Biochemist: This site on the cyanophage baseplate Pam3 plug gp18 domain-containing protein mixes aromatic and aliphatic side chains with glutamates and polar backbone groups. How can a 93-residue minibinder cover the greasy parts while satisfying the polar ones?

The target sequence is: MTPLNFQAGFTDQTLQAVFDDTPVSLRLRWNERFGFWSLGIYDRESVPIITGVKLVQNYPLLKNFSLDNFTGDLYFIRTYGEKTRPDIDSIGGDHLLLYASKEEINEFISTNG

The starting binder is: QELRFSLRELFRLMKKELLEEFKGKTKDPQTALFTAFLQMKFIALEETGSDSMDVPYSEETVKKIIRKMVKRLGLSEKFSDKLIDYVFKKKRQ

The predicted pose of the binder on its target:
């Protein structure tokens, strides 16, 4: 699994990453009006793959989408502290965005069965 | 003698108890179970530098994984103690 190390203190930032050998650009923005982090994923041509993904805790963020560019999923987990919901300080703080490959998800399925 | 667990074996021993605990607390216990699986792997990586499913881990490491995972999931210390006791009892069988 791949940790996505966004920095604290920015309400809008971009990070380069590789999902399943596919280069992607990730844009993370704080939604001030509704109080959540919104993620956009772009290919190397800056074409949107998916946008408007709300970072919720402990949920497969891409579960309901069929994407051709990669087959894994994203998870937003708490690594310390006691928050029950992410807030503006969660990024670069007590939450971590993780990419899990399909192979890693399959490890769960085979271990769970 | 000291017991050793792979992460694969550890998760299989924990699975039923975790699922029972989640059923009263979430709309989607299977997603919560997968979150527990990810936490187990991530904590193993933090504690040892490896998240391999098949290498054996010491009793001390396994207890740390269980305690940290349960706390990060927002579950009680009492459940953590119960889960440790259950897993080690089942392993000895």
């Amino acid at each position: 699994m791949t940790p996505l190390n966004f920095q604290a203190g920015f309400t809008d930032q971009t990070l380069q990453a590789v999902f399943d050998d596919t280069p992607v650009s990730l844009r993370l923005r704080w939604n001030e009006r509704f109080g959540f982090w919104s993620l956009g994923i772009y290919d190397r041509e800056s074409v949107p793959i998916i946008t408007g993904v709300k970072l919720v805790q402990n949920y497969p963020l891409l579960k309901n989408f069929s994407l051709d560019n990669f087959t894994g999923d994203l998870y937003f987990i708490r690594t310390y502290g006691e928050k029950t919901r992410p807030d503006i300080d969660s990024i670069g703080g007590d939450h971590l965005l993780l990419y899990a490959s399909k192979e890693e998800i399959n490890e769960f399925i085979s271990t769970n069965g | 003698q000291e017991l050793r667990f792979s992460l694969r074996e550890l998760f299989r021993l924990m699975k039923k108890e975790l699922l029972e605990e989640f059923k009263g607390k979430t709309k989607d216990p299977q997603t919560a179970l997968f979150t527990a699986f990810l936490q187990m792997k991530f904590i193993a990586l933090e504690e040892t530098g490896s998240d391999s499913m098949d290498v054996p881990y010491s009793e001390e490491t396994v207890k740390k994984i269980i305690r940290k995972m349960v706390k990060r999931l927002g579950l009680s210390e009492k459940f953590s103690d119960k889960l440790i006791d259950y897993v080690f009892k089942k392993k000895r069988q």

Structural biologist: Each candidate tests substitutions in the parent, meaning the best binder so far. All structures and binding effects here are computed, and none has been checked by experiment.

Biochemist: Is K15Q/L38D harmful or helpful to the complex?

Structural biologist: Very harmful, by prediction. In the parent, K15 on helix 1 hydrogen-bonds to the backbone of target N112, and L38 on helix 2 rests against target Y75. The candidate has no reliable placement. Burying a carboxylate beside that ring could be costly, but either substitution may be responsible.

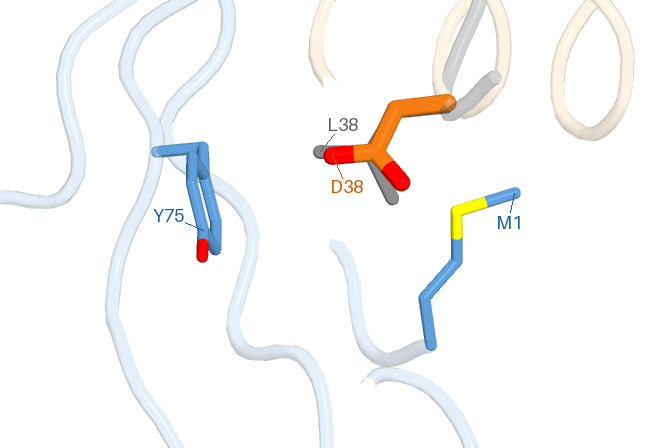
L38D laid onto the parent's pose near target M1 and Y75, with the old side chain gray, the new orange and target residues blue. The close-ups each come from a single predicted structure, whose polar contacts are dashed; the text follows the consensus of the predictions, so the two can differ.

Biochemist: Does K15M bring about stronger binding than the parent's?

Structural biologist: No, predicted binding weakens sharply, and the docking becomes uncertain. Methionine keeps much of lysine's length but lacks the amino group that bonds to target N112, suggesting that this polar tip matters.

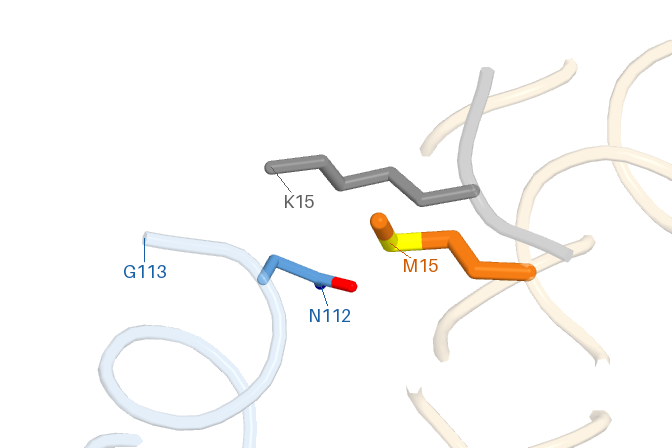
K15M beside target N112 and G113.

Biochemist: After R12S/Q39R, does the binder hold the target more or less avidly?

Structural biologist: Far less avidly, the prediction suggests. The parent's R12, on helix 1, bonds to the backbone of target S110 and T111, and its Q39, on helix 2, to that of target R78. Serine may be too short and arginine too bulky, but no dependable arrangement emerges to show it.

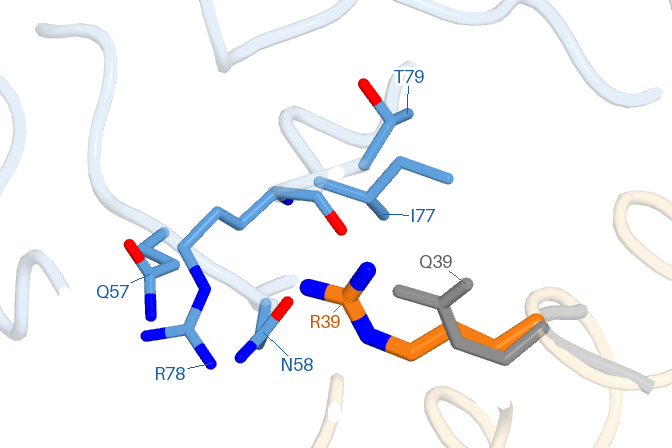
Q39R laid onto the parent's pose near target N58, I77, R78 and T79.

Biochemist: Does F42M harm or help?

Structural biologist: Neither; it is predicted to be roughly neutral, so the parent stays. F42 on binder helix 2 touches target M1, T79, L96 and L98, whereas methionine reaches only M1. The ring's broader coverage seems dispensable.

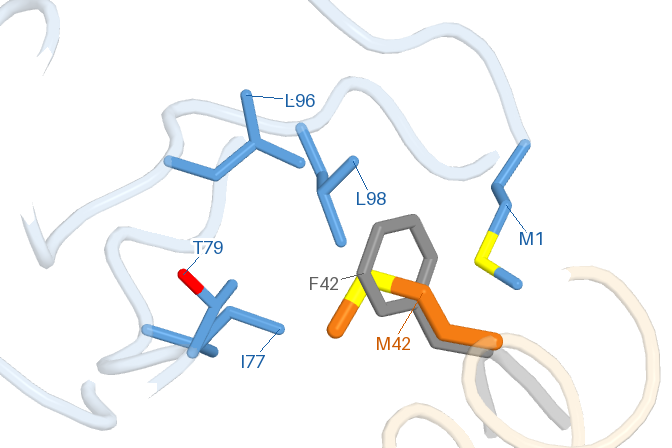
F42M among target M1, I77, T79, L96 and L98.

Biochemist: Does F34M/F42M strengthen binding?

Structural biologist: Yes, stronger binding is predicted, and this becomes the parent. On binder helix 2, M34 keeps phenylalanine's contacts with target Y75, I105 and F108, while M42 shifts to target I77. Binder F11 and K15 gain contacts with target N112. Since F42M alone is neutral, F34M or the pairing probably helps, perhaps because a flexible chain fits better between the target's rings.

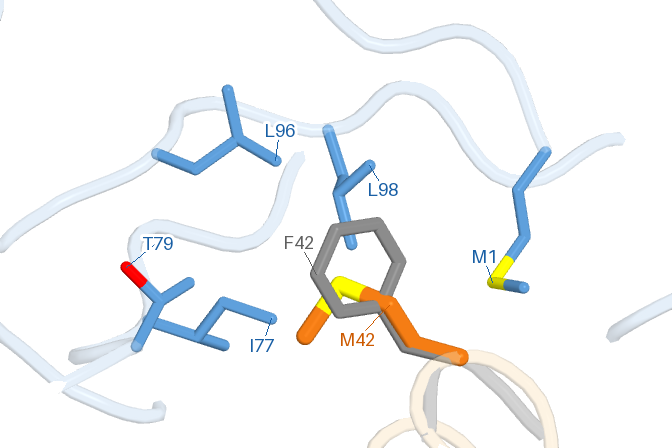
F42M in the double substitution, with target M1, I77, T79, L96 and L98.

Biochemist: Is binding more or less avid after R12P/Q30N?

Structural biologist: Much less avid in the prediction, with no trustworthy bound arrangement. Proline cannot make arginine's bonds to the target backbone and may distort helix 1. Asparagine shortens binder Q30, on helix 2, which bonds to target N112. Their effects cannot be separated.

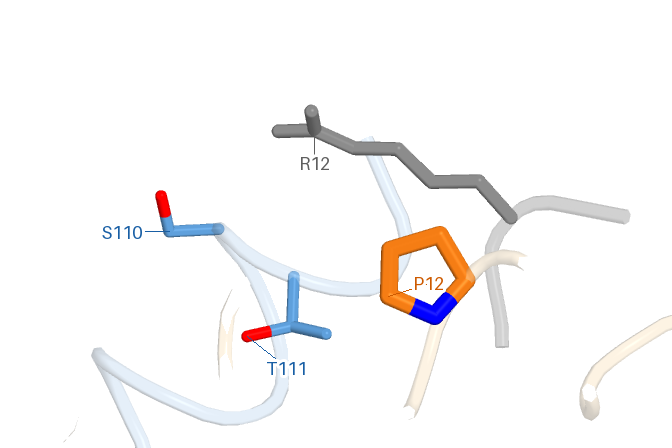
R12P beside target S110 and T111.

Biochemist: Is K15H/F37V helpful or harmful?

Structural biologist: It is computed to be very harmful. The parent's K15 bonds to target N112, and its F37, on helix 2, lies against target E107, F108 and T111. Both replacements are shorter and may fall short of those partners, though the candidate's position is too uncertain to tell.

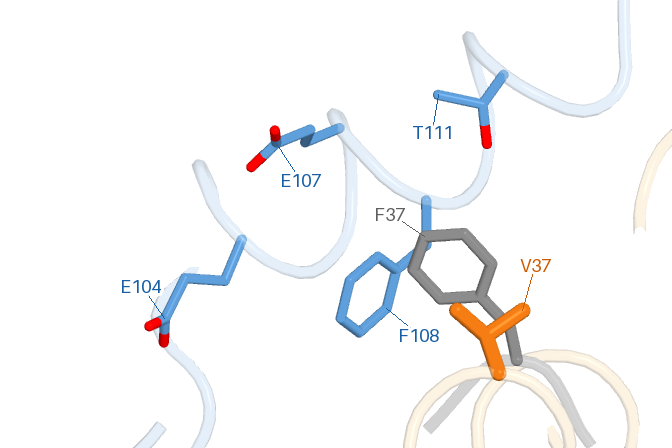
F37V near target E104, E107, F108 and T111.

Biochemist: Does F11N/F37Y bind more strongly than the parent?

Structural biologist: No, modelled binding weakens greatly. On binder helix 1, F11 covers target F108, T111 and N112; asparagine offers just a hydrogen bond to T111. Binder Y37 retains only target F108, and binder R8 and R12 lose their hydrogen bonds. Added polarity seems a poor exchange for close packing here.

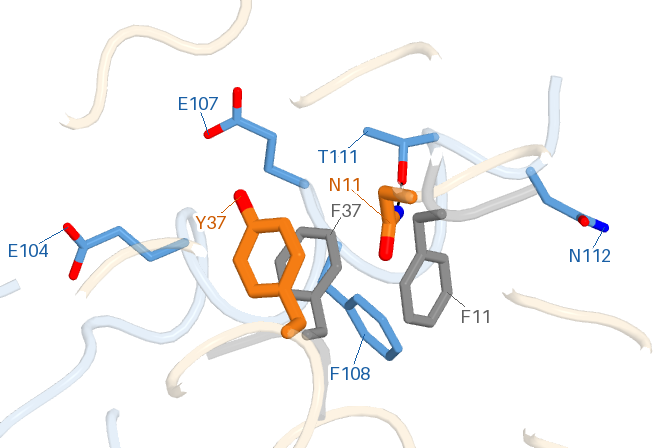
F11N and F37Y with target E107, F108, T111 and N112.

Biochemist: After R8V/L33Y, is the target bound more or less avidly?

Structural biologist: Far less avidly, by prediction. R8 on binder helix 1 bonds to target T111, which valine only grazes. On helix 2, tyrosine keeps leucine's contact with target F108 and bonds to target N112, but binder F11 and Q30 lose their hold on that residue. The new bond may come at its neighbours' expense.

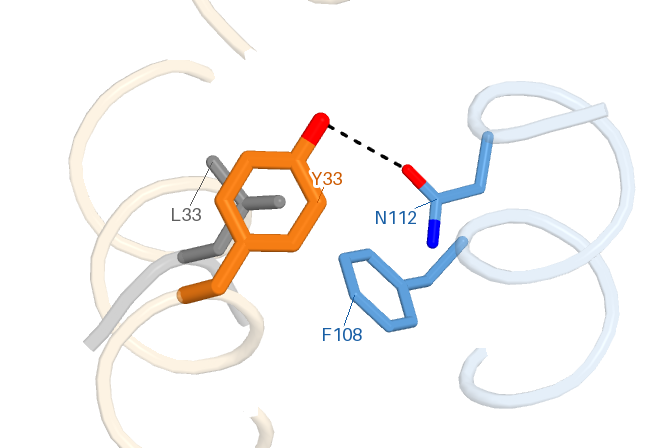
L33Y beside target F108 and N112.

Biochemist: Does T26G/K27Q harm or help the complex?

Structural biologist: It is predicted to help, and both substitutions carry forward. These binder loop positions have no persistent contact with the target before or after, so contacts do not explain the gain. Glycine might let the loop turn more easily.

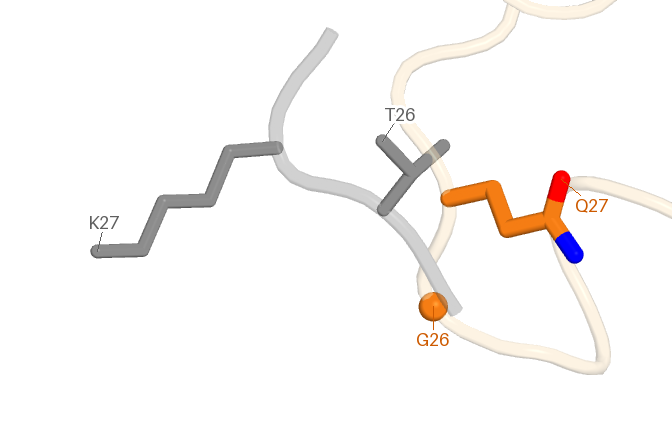
T26G and K27Q, with no target residue close enough to draw.

Biochemist: Does R12F/R72K produce stronger binding?

Structural biologist: No, much weaker binding is expected. Phenylalanine gives up arginine's bonds to target S110 and T111. On binder helix 3, R72 bonds to the backbone of target T79, whereas lysine merely brushes that region. Helix 2 contacts also rearrange. Losing backbone bonds in separate places plausibly loosens the complex.

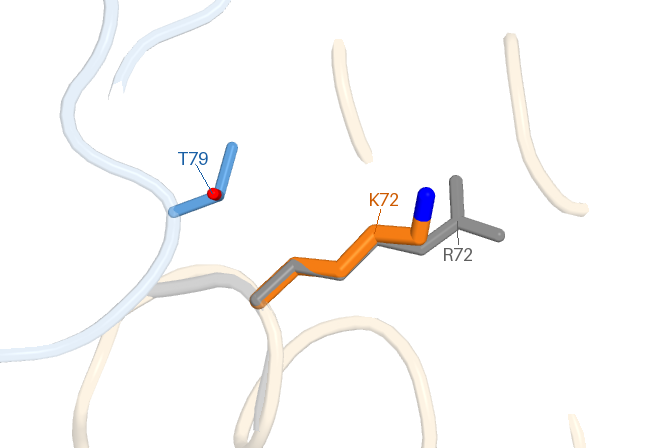
R72K near target T79, with the parent laid onto the new pose.

Biochemist: Does Q30R leave the binder more or less avid?

Structural biologist: Less avid, the model suggests. Glutamine's bond to target N112 disappears, and arginine only skims target F108. Binder Q39 also loses its bond to target R78. A neutral amide of glutamine's length appears to suit this spot.

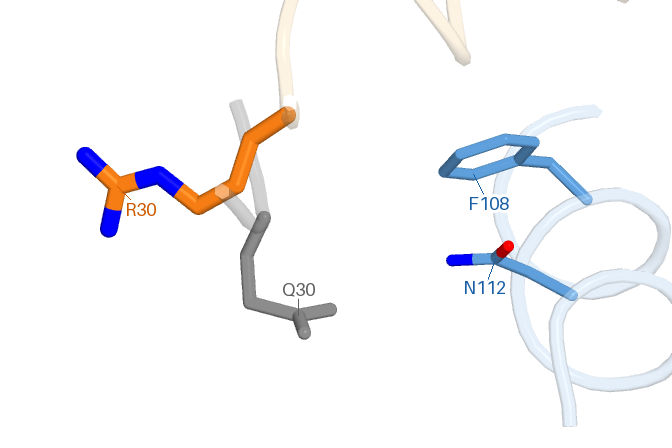
Q30R beside target F108 and N112.

Biochemist: Is K15A harmful or helpful?

Structural biologist: Harmful, by prediction. Alanine scarcely reaches target N112 and cannot replace lysine's hydrogen bonds. Binder F11 loses that residue too, and binder R12 loses its bond to target S110. As with methionine, the missing amino group is a likely cause.

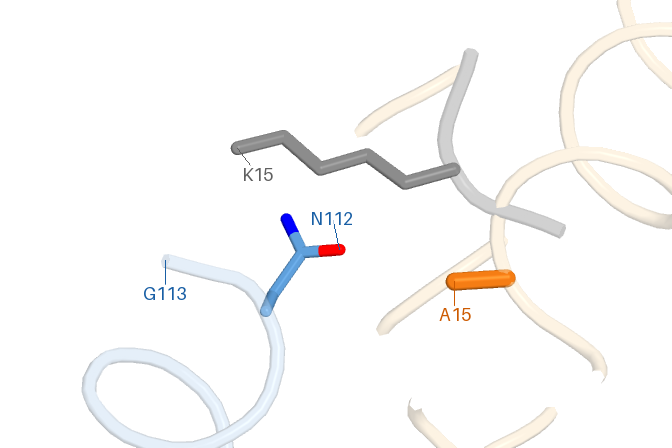
K15A beside target N112 and G113.

Biochemist: Does R8H give stronger binding than the parent's?

Structural biologist: No, predicted binding weakens. Histidine keeps a hydrogen bond to target T111 and adds packing there, but binder R12 loses its bond to the backbone of target S110. The cost may therefore be indirect.

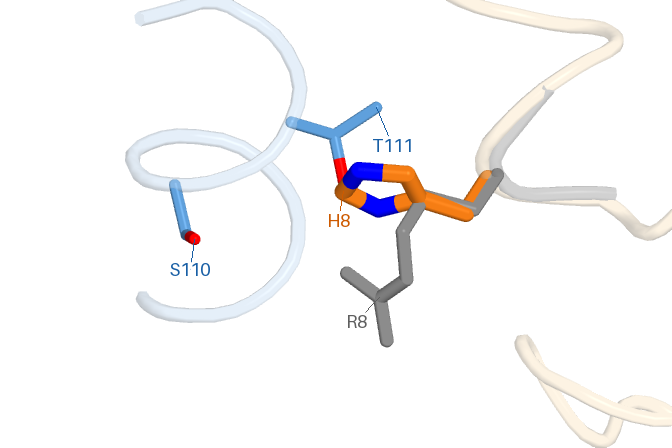
R8H near target S110 and T111.

Biochemist: After T35I, does the binder bind more or less avidly?

Structural biologist: Far more avidly, according to the prediction, and this becomes the parent. T35 on binder helix 2 touches target N58; isoleucine keeps that contact and reaches target Y75. Replacing a hydroxyl with an ethyl group preserves the branching and probably extends the hydrophobic patch. Binder Q27 also gains a bond to the backbone of target N58, while binder T31 leaves target Y59.

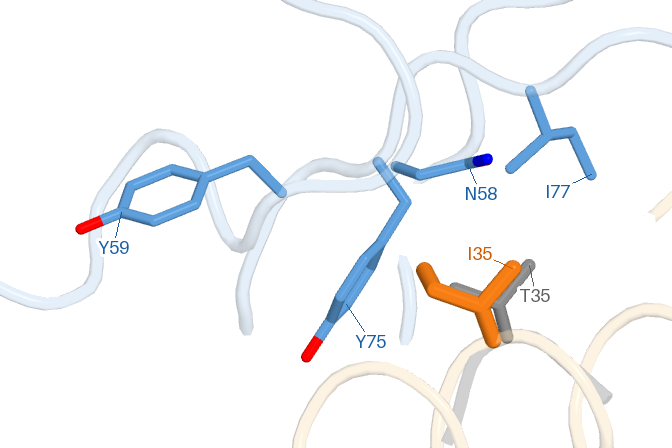
T35I among target N58, Y59, Y75 and I77.

Biochemist: Does K15Q/Q39E help or harm?

Structural biologist: The predicted harm is large. Binder Q15 still bonds to target N112 and adds the backbone of T111, but binder R8 and R12 lose their bonds. Binder E39 rests on target I77, without glutamine's bond to R78. Glutamate lacks the amide's donor group, which may account for part of the loss.

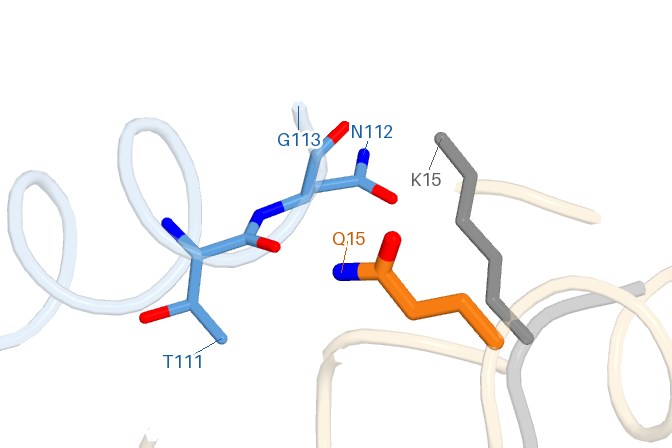
K15Q beside target T111, N112 and G113.

Biochemist: Does R12K/M34F strengthen binding?

Structural biologist: No, computed binding weakens greatly. Binder K12 touches target T111 without arginine's backbone bonds, hinting that charge alone is insufficient. Binder F34 keeps methionine's partners and adds target A100, while binder L38 and K41 lose target M1. Neither substitution can be blamed alone.

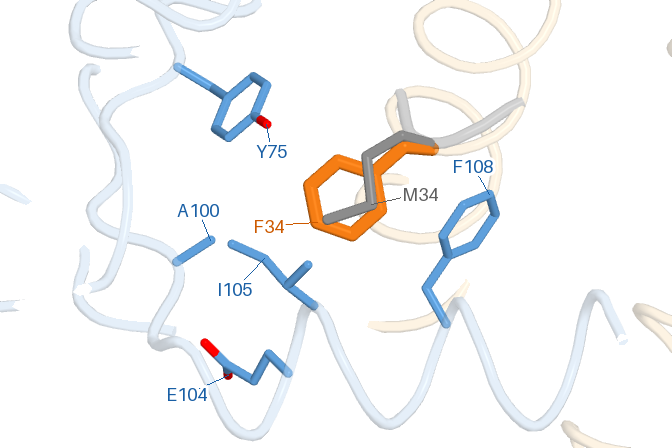
M34F among target Y75, A100, I105 and F108.

Biochemist: Which design comes out best overall?

Structural biologist: The one carrying T26G/K27Q/F34M/T35I/F42M. Its interface is confidently modelled, and it is predicted to bind far better than the starting binder.

Its sequence is: QELRFSLRELFRLMKKELLEEFKGKGQDPQTALMIAFLQMKMIALEETGSDSMDVPYSEETVKKIIRKMVKRLGLSEKFSDKLIDYVFKKKRQ

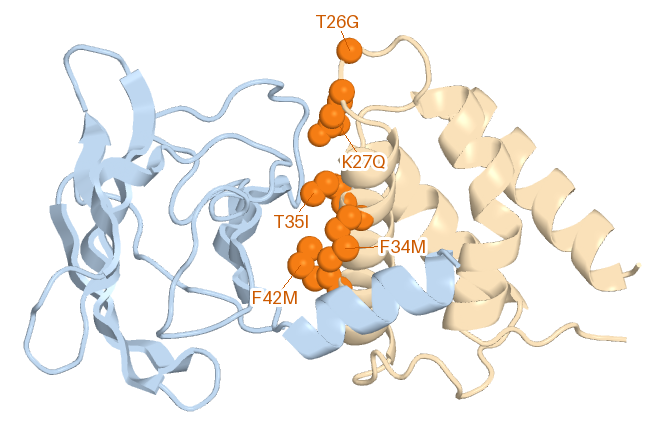
The final complex, with the target pale blue, the binder pale orange and side chains that differ from the start as orange spheres.

Biochemist: What does this target want from a binder?

Structural biologist: The predictions favor a hydrophobic face over target Y75, I105 and F108, with flexible M34 and branched I35 supported by the binder's leucines at 33 and 38 and phenylalanines at 11 and 37. Binder position 42 accepts phenylalanine or methionine, and the loop pair G26 and Q27 is favored together.

Around that face, they favor hydrogen-bond donors with enough reach: binder R8, R12, K15 and Q30 for target S110 through N112, and binder Q39 and R72 for the backbone of target R78 and T79. They argue against shortening or replacing those donors, even with the same charge, and against putting polar groups into the hydrophobic face, although several of these warnings rest on paired substitutions.